The starting design is a nanobody (VHH) modelled against a bacterial sulfur relay protein of the TusE/DsrC/DsvC family, where it sits on a mostly helical surface and an adjoining loop.

Target sequence: MSESRARQVDLQLDGDGFLKTMSSWTRSMAVEVAERNGIGPLTDDHWKVIAFVRSSYQTYRTGPPVVKIARHTGLSAAQICRLFPCGVVKGAYRLAGLPRPAGCA

Starting nanobody: EVQLVESGGGLVQPGRSLTLSCAASGFSIEDAIMGWYRQAPGKQRELVAAIDDDLKRYADSVKGRFTISRDNAKNSIYLQMNSLRPEDTALYYCAAILLRGAEFIKYWGQGTQVTVSS

Co-folded model of the target and the binder:
């Protein structure tokens, strides 16, 4: 399996200690991160969520809540939770290459 | 089939106001991230304002002067532009980000010209 691995392209910290993933993000990186986090093979529904999370962040500079993900992807909140059992932040945001959220929840 | 038609541009004096409209067809704007972008001659296209339900974002250069809004019944978005300045001169584009298959696609209108000069 000699994929075009995201870690081979550019997945490293910037000068402030945050990942530079948004500009270097690839679908291959998302597959590798999913594998490492037990999310399983990425289906079309996974990719809908990932694509929305990326588009929303690029527009608003914040990760979207599940209710917006559901509305724009046509998936229910239950379906989204099944796709990302580790949660949207650890799952979908990370796979979309979002930086670590500012502040604590 | 997706169409975005901007209107309301024109030539105005500094300090005046304009309202831009964008009529959408082929989709419901409730299903999209809608926004206004602008491109001045020789510059890159930049986000002016975006709206998704109650969530709005504005470019720093227009905050407090421009207001984006939407009317779902008319399937349209608007940009109220107050206190216009010469640096607001640009071609203004309506944009929609929509799910198509498993991808989100950005669609553009043809643009409406806004010129602010004495």
């Amino acid at each position: 399996m000699s994929e075009s691995r995201a870690r081979q392209v550019d997945l490293q910290l910037d000068g402030d200690g945050f990942l530079k993933t948004m500009s270097s993000w690839t679908r291959s990186m998302a597959v590798e991160v999913a594998e490492r986090n037990g999310i399983g093979p990425l289906t079309d529904d996974h990719w809908k969520v990932i694509a929305f999370v990326r588009s929303s962040y690029q527009t608003y500079r914040t990760g979207p809540p599940v209710v917006k993900i559901a509305r724009h992807t046509g998936l229910s909140a239950a379906q989204i939770c099944r796709l990302f059992p580790c949660g949207v932040v650890k799952g979908a945001y990370r796979l979309a290459g979002l930086p670590r959220p500012a502040g604590c929840a | 089939e997706v169409q975005l038609v901007e209107s309301g541009g024109g030539l105005v004096q500094p300090g005046r106001s304009l309202t831009l409209s964008c009529a959408a067809s082929g989709f419901s704007i409730e299903d999209a991230i809608m926004g206004w972008y602008r491109q001045a001659p020789g510059k890159q296209r930049e986000l002016v304002a975006a709206i998704d339900d109650d969530l709005k974002r504005y470019a720093d250069s227009v905050k407090g002067r421009f207001t984006i809004s939407r009317d779902n019944a008319k399937n349209s978005i608007y940009l109220q532009m107050n206190s216009l300045r010469p640096e607001d001169t640009a071609l203004y584009y309506c944009a929609a980000i929509l799910l198509r298959g498993a991808e989100f696609i950005k669609y553009w209108g043809q643009g409406t010209q806004v010129t602010v000069s004495s």

Residues are numbered sequentially along each chain, not by an antibody scheme. Every structure and outcome here is a computed prediction, untested by experiment.

The binder's Ile33 in CDR1 and Ala50, Asp52, Leu55 and Arg57 in CDR2 gather around the target's Tyr60. Binder Asp31 and Asp52 hydrogen bond to target His72, while binder Asp52 and Asp53 form salt bridges with target Lys68 and Arg71, respectively. From CDR3, Leu99, Ala102 and Phe104 rest against the target's helices. Each trial makes one mutation in the working design, the best binder so far, and is judged against it.

## Trial 1: Leu99Tyr

Leu99 in CDR3 lies against the target's Lys48 and Thr73. What happens when tyrosine takes its place?

Prediction: The variant scores below the starting design, and leucine stays. No reliable bound arrangement emerges, so we can only suspect that the larger, stiffer ring fits poorly.

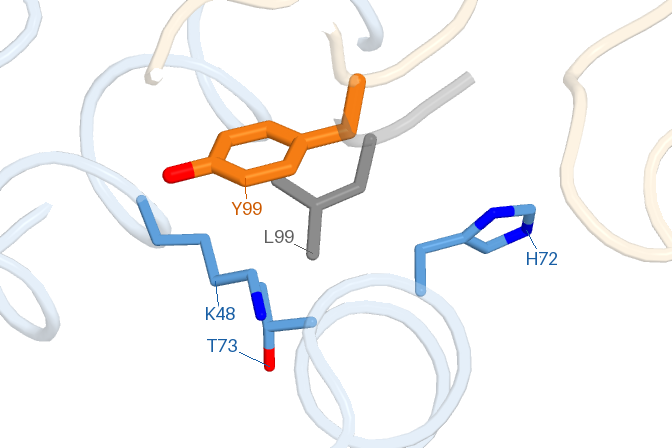
Leu99Tyr is shown with the old side chain in gray, the new one in orange, and target Lys48, His72 and Thr73 in blue. In every panel, a dashed line is a polar contact in that particular model; a bond that most other predictions lack is treated as absent in the text.

## Trial 2: Ala102Val

Further along CDR3, Ala102 touches the target's Asp44. How does valine compare?

Prediction: The modelled interface improves, and Ala102Val enters the working design. Valine keeps the contact with Asp44 and also reaches target Lys48, although binder Arg57 no longer rests on target Arg61. The extra methyl groups probably cover surface that alanine leaves open.

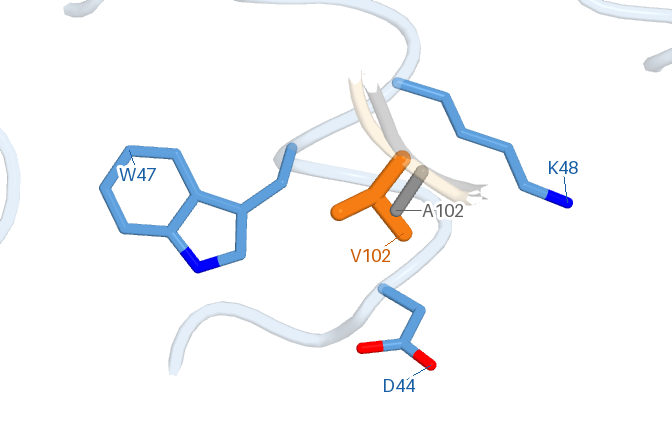
Ala102Val is shown with target Asp44, Trp47 and Lys48.

## Trial 3: Phe104Tyr

The ring of Phe104 in CDR3 meets the target's Ala51, Phe52 and His72. What does the added hydroxyl of tyrosine do?

Prediction: Predicted binding is weaker, and the mutation is set aside. The variant cannot be placed on the target with confidence. One possibility is that the site is already crowded and has no room for a longer side chain.

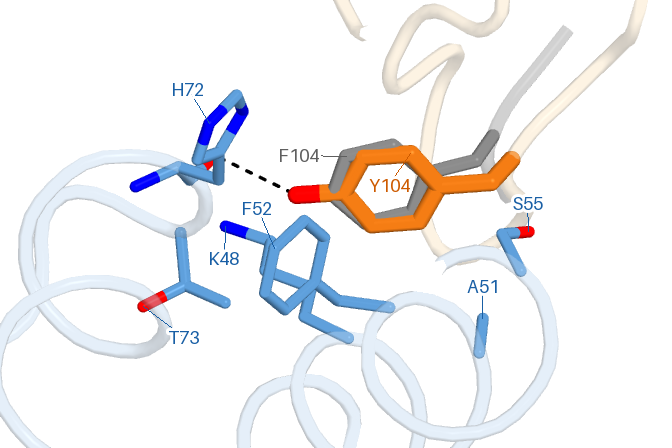
Phe104Tyr is shown among target residues including Ala51, Phe52, Ser55 and His72.

## Trial 4: Asp52Leu

Asp52 in CDR2 nestles among the target's Tyr60, Lys68 and His72, with a salt bridge to Lys68, a hydrogen bond to His72 and backbone hydrogen bonds to Tyr60 and Lys68. What if it becomes a nonpolar leucine?

Prediction: The two designs score about the same, so aspartate stays. Leucine lies against target Phe52, Tyr60 and His72, and of the polar links it keeps only the backbone bond to Tyr60. Nearby contacts shift too, with binder Asp53 now hydrogen bonding to His72. These gains may offset the lost polar interactions.

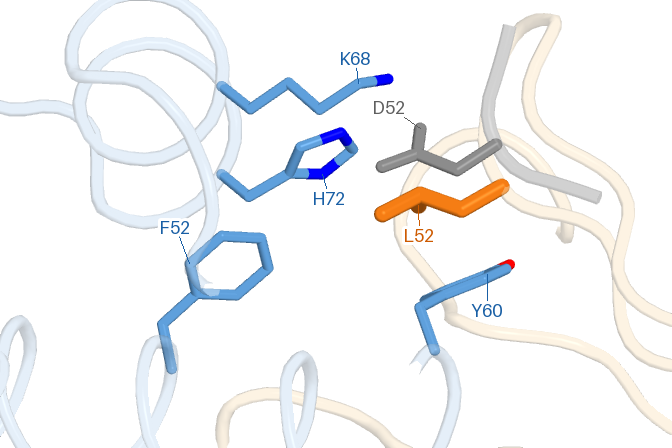
Asp52Leu is shown with target Phe52, Tyr60, Lys68 and His72.

## Trial 5: Leu55Phe

Leu55 in CDR2 leans on the target's Tyr60. How does an aromatic phenylalanine fare here?

Prediction: Predicted binding is essentially unchanged, and leucine is retained. Phenylalanine touches target Tyr60, Pro65 and Lys68 and makes a backbone hydrogen bond to Tyr60, while binder Asp52 loses its backbone bond to Lys68. A broader nonpolar contact seems to bring no net benefit.

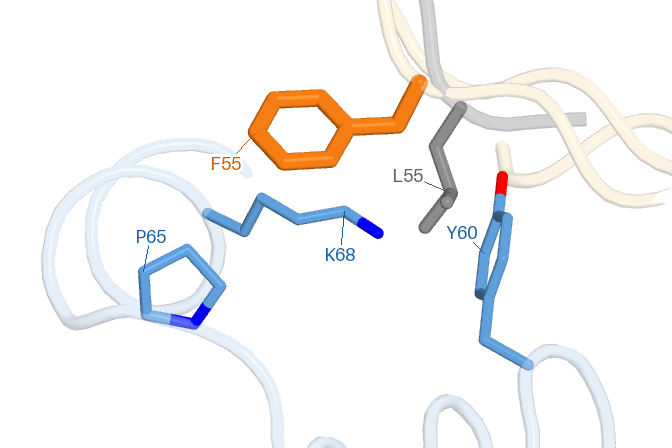
Leu55Phe is shown with target Tyr60, Pro65 and Lys68.

## Trial 6: Val102Asp

The binder's Val102 contacts both an acid and a base on the target, Asp44 and Lys48. What should we expect from aspartate?

Prediction: The mutation is predicted to destabilize the complex, so valine stays. There is no dependable structure to inspect, but repulsion from Asp44 and the loss of nonpolar contact could outweigh any attraction to Lys48.

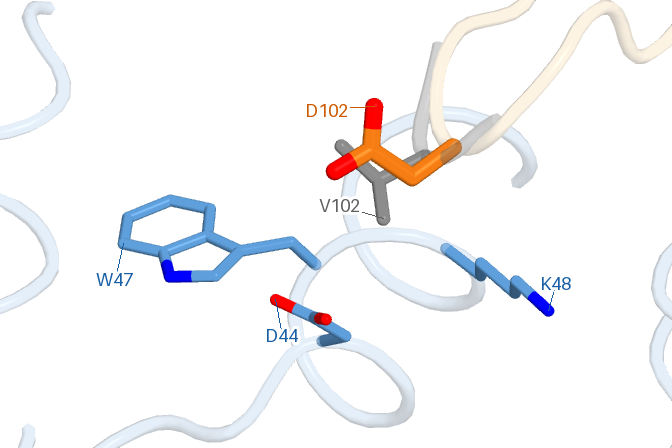
Val102Asp is shown with target Asp44, Trp47 and Lys48.

## Trial 7: Arg100Val

Arg100 in CDR3 has no consistent contact with the target. Does exchanging it for a short, uncharged valine matter?

Prediction: The variant scores about level with the working design and is not carried forward. Valine finds no lasting partner either, suggesting that this side chain contributes little to the interface.

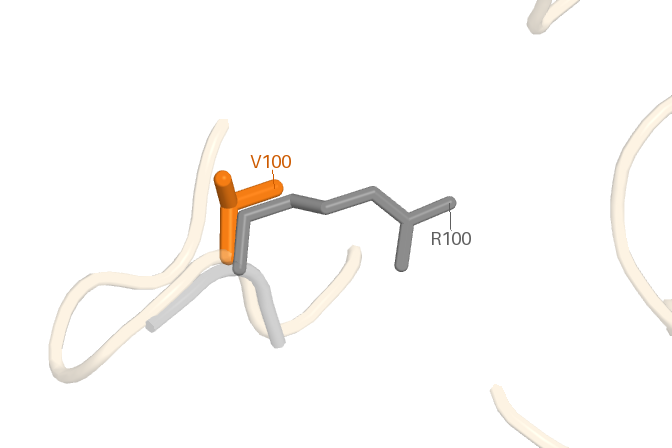
Arg100Val is shown with no target residue near enough to draw.

## Trial 8: Phe104Ser

The binder's Phe104 still lies against target Ala51, Phe52 and His72. What follows when the ring gives way to a small, polar serine?

Prediction: Predicted binding is stronger, and Phe104Ser joins the working design. Serine hydrogen bonds to target Ser55 and to the backbone of Ala51. Taken with the tyrosine result, this suggests that the site suits a hydroxyl on a short side chain better than an aromatic ring.

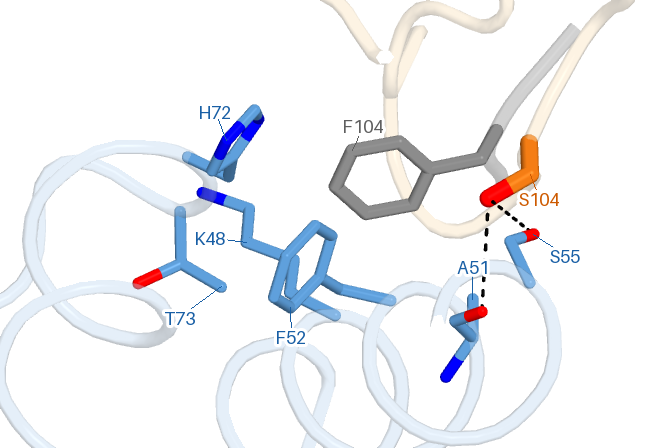
Phe104Ser is shown among target residues including Ala51, Phe52, Ser55 and His72.

## Trial 9: Ile33Thr

Ile33 in CDR1 now spans the target's Phe52, Ser55, Ser56, Thr59 and Tyr60. How does threonine, also branched but smaller and polar, compare?

Prediction: The modelled interface deteriorates, and isoleucine stays. Threonine reaches only Thr59 and Tyr60. Isoleucine's longer hydrocarbon side chain probably serves to fill the space between the target's aromatic rings.

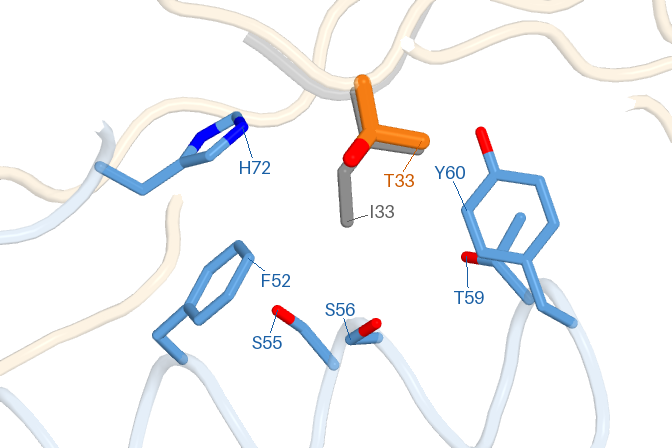
Ile33Thr is shown with target Phe52, Ser55, Ser56, Thr59, Tyr60 and His72.

## Trial 10: Asp53Trp

In the current model, Asp53 in CDR2 forms its salt bridge with the target's Lys68. What does a large, neutral tryptophan do in its place?

Prediction: Asp53Trp is predicted to stabilize the complex and is carried forward. Tryptophan lies against target Arg71, plausibly because a broad aromatic face pairs well with arginine's flat, charged end. Other contacts shift and may contribute: binder Leu55 gains a backbone hydrogen bond to target Tyr60, for example, while binder Ser104 loses its bond to target Ala51.

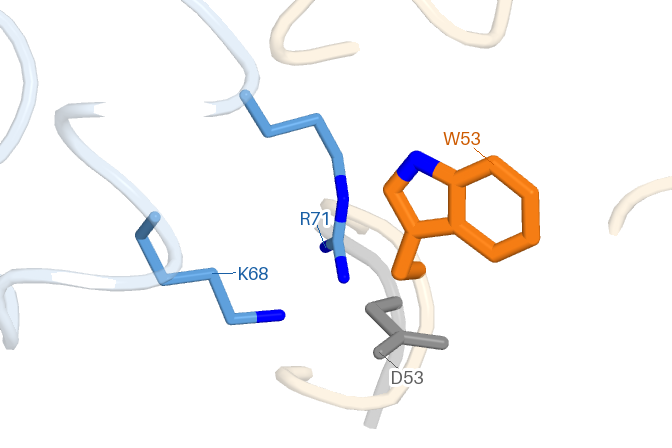
Asp53Trp is shown with target Lys68 and Arg71.

## Trial 11: Gly101Pro

Gly101 in CDR3 only grazes the target's Lys48. What is the effect of proline here?

Prediction: The variant scores far below the working design, so glycine stays. Its placement is too uncertain to read contacts from. Proline restricts the backbone and may prevent a loop shape that glycine allows.

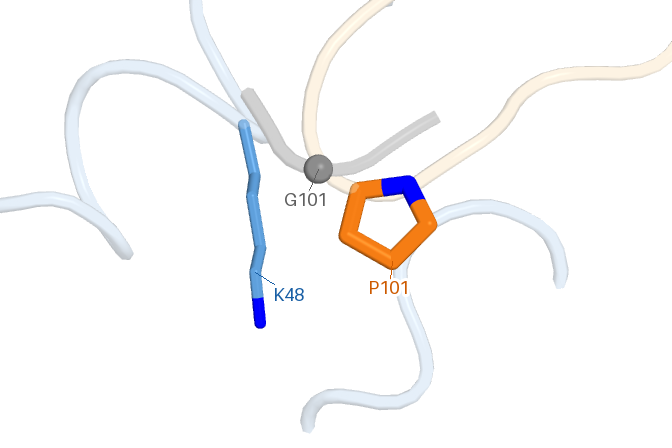
Gly101Pro is shown with target Lys48.

## Trial 12: Val102Leu

The binder's Val102 now rests on target Asp44 and Trp47. How does leucine, one carbon larger, fare?

Prediction: Predicted binding is weaker, and valine is retained. Leucine touches target Asp44 and Lys48 but not Trp47, and binder Leu99 trades target Phe52 for Lys48. With alanine and aspartate also behind valine, the site appears to prefer a compact, branched, nonpolar group.

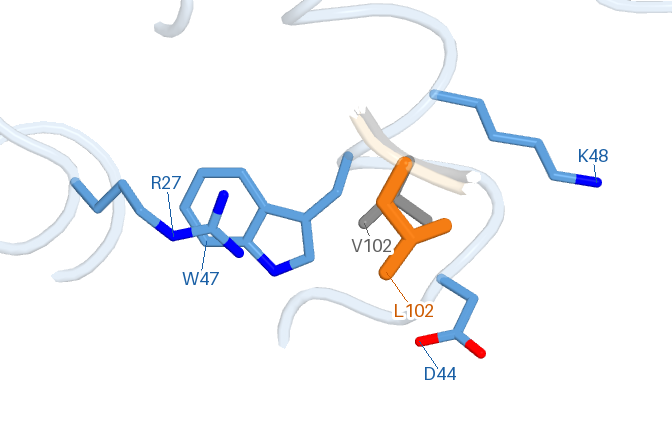
Val102Leu is shown with target Arg27, Asp44, Trp47 and Lys48.

## Trial 13: Arg57Gln

Arg57 in CDR2 lies along the target's Tyr60 and hydrogen bonds to the backbone of Thr59, in a region that also holds the target's positively charged Arg61. What happens with a neutral glutamine?

Prediction: The change is predicted to destabilize the complex, so arginine stays. Glutamine still touches Tyr60, but bonds to that residue's backbone instead of Thr59's. Arginine's longer reach may be worth more than relief from a nearby like charge.

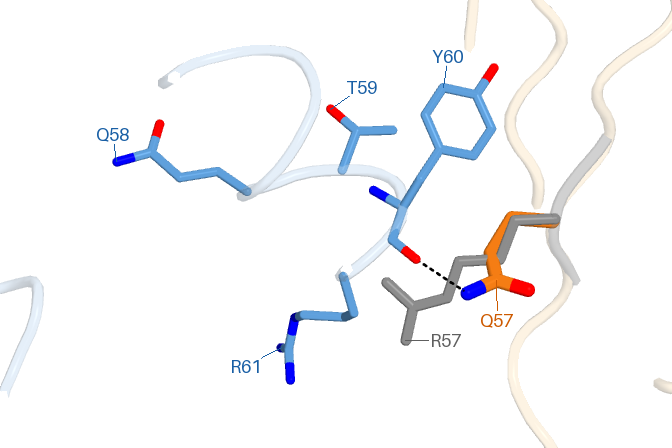
Arg57Gln is shown with target Gln58, Thr59, Tyr60 and Arg61.

## Trial 14: Ser104Phe

The binder's Ser104 touches target Ala51 and hydrogen bonds to target Ser55. With Trp53 now in the binder, what does a return to phenylalanine do?

Prediction: The modelled interface deteriorates sharply, and serine stays. The ring contacts target Ala51, Phe52, His72 and Thr73, but the bond to Ser55 is gone. Binder Leu99 also loses target Phe52, and binder Val102 loses target Trp47. The bulky ring probably makes its own contacts at the expense of how the rest of CDR3 sits.

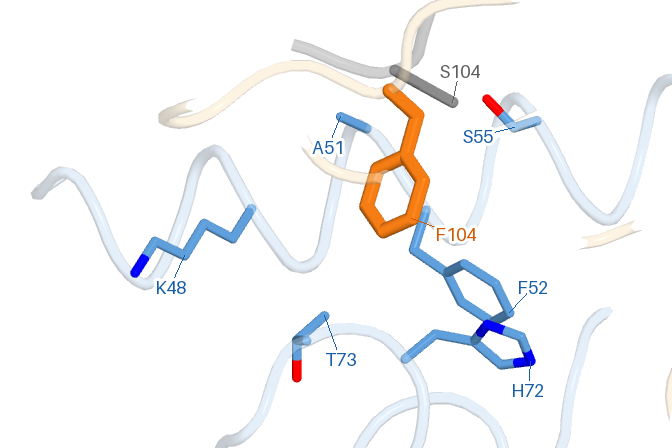
Ser104Phe is shown with target Lys48, Ala51, Phe52, Ser55, His72 and Thr73.

## Trial 15: Leu55Arg

The binder's Leu55 meets target Tyr60 through side-chain contact and a backbone hydrogen bond. How does a long, positively charged arginine compare?

Prediction: Leu55Arg scores above the working design and is adopted. Arginine keeps both interactions with Tyr60 and reaches target Pro64. It also hydrogen bonds to the target's Ser56 and Thr62 and to the backbone of Thr62 and Gly63. Since phenylalanine makes little difference here, the gain likely comes from these polar bonds more than from size.

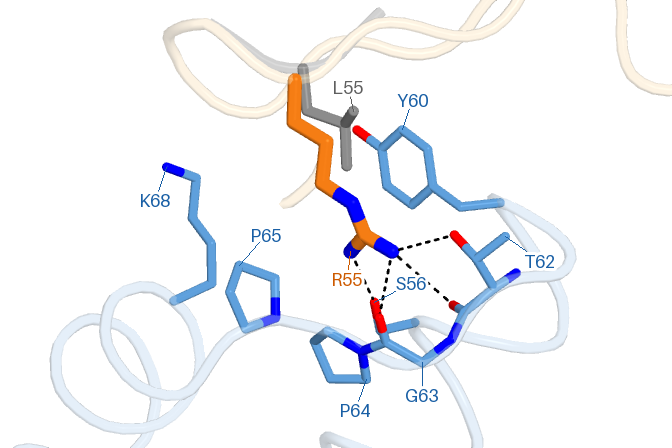
Leu55Arg is shown among target residues including Ser56, Tyr60, Thr62, Gly63 and Pro64.

## Trial 16: Gly101Tyr

The binder's Gly101 still makes only glancing contact with target Lys48. What if it becomes tyrosine?

Prediction: Predicted binding is much weaker, and glycine is retained. Tyrosine touches and hydrogen bonds to target Asp44, but binder Arg55 loses its hold on target Gly63 and Pro64. These contacts alone hardly explain so large a drop. Together with the proline result, it suggests that CDR3 depends on glycine's small size or backbone freedom.

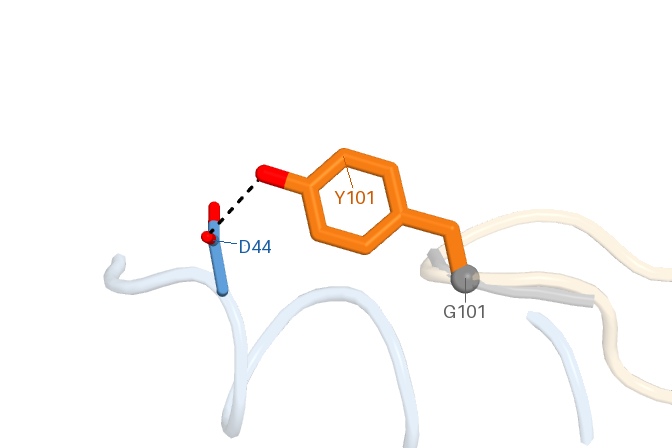
Gly101Tyr is shown with target Asp44.

## Trial 17: Glu30Ala

Glu30 in CDR1 just brushes the target's Arg71. What does trimming it to alanine do?

Prediction: The modelled interface is about as good as before, and glutamate stays. Alanine has no persistent target contact, and any attraction between glutamate and Arg71 seems to count for little.

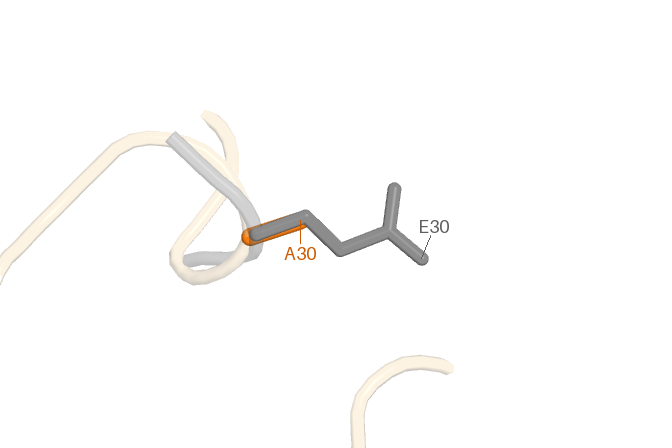
Glu30Ala is shown with no target residue near enough to draw.

## The resulting design

The best design of the series carries Asp53Trp/Leu55Arg/Ala102Val/Phe104Ser. It scores far above the starting design, and its interface is predicted with confidence.

Final nanobody: EVQLVESGGGLVQPGRSLTLSCAASGFSIEDAIMGWYRQAPGKQRELVAAIDWDRKRYADSVKGRFTISRDNAKNSIYLQMNSLRPEDTALYYCAAILLRGVESIKYWGQGTQVTVSS

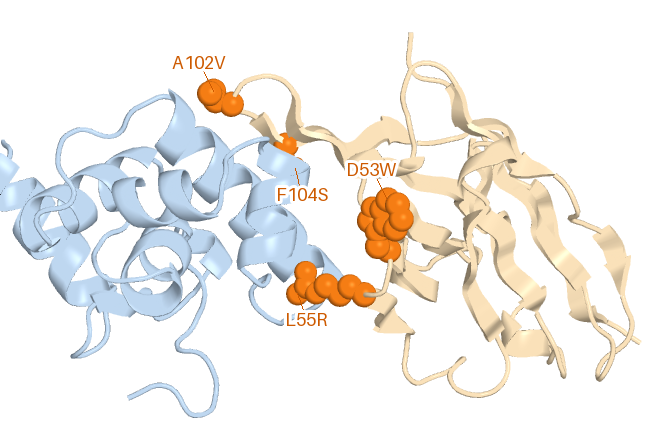
The whole final complex is shown with the target in pale blue, the binder in pale orange, and the side chains that differ from the start as orange spheres.

What, then, does this target want from a binder? The predictions favor surrounding its Tyr60, with a full-sized hydrophobic isoleucine at binder position 33 and arginines at 55 and 57 long enough to hydrogen bond to the nearby target backbone. Beside target Arg71, they favor tryptophan over aspartate at binder position 53. Binder Asp31 and Asp52 engage target His72, and binder Asp54 pairs with target Lys68, though of these only Asp52 is varied, and leucine does about as well there.

In CDR3, the predictions favor modest size: leucine at 99, glycine at 101, a compact valine at 102 against target Asp44 and Trp47, and a small hydrogen-bonding serine at 104 facing target Ser55. Binder positions 30 and 100 appear indifferent to the mutations tried. The changes to avoid in the binder, by these predictions, are aromatic rings at 99 or 104, replacing Gly101, an acidic or longer side chain at 102, and shortening Ile33 or Arg57.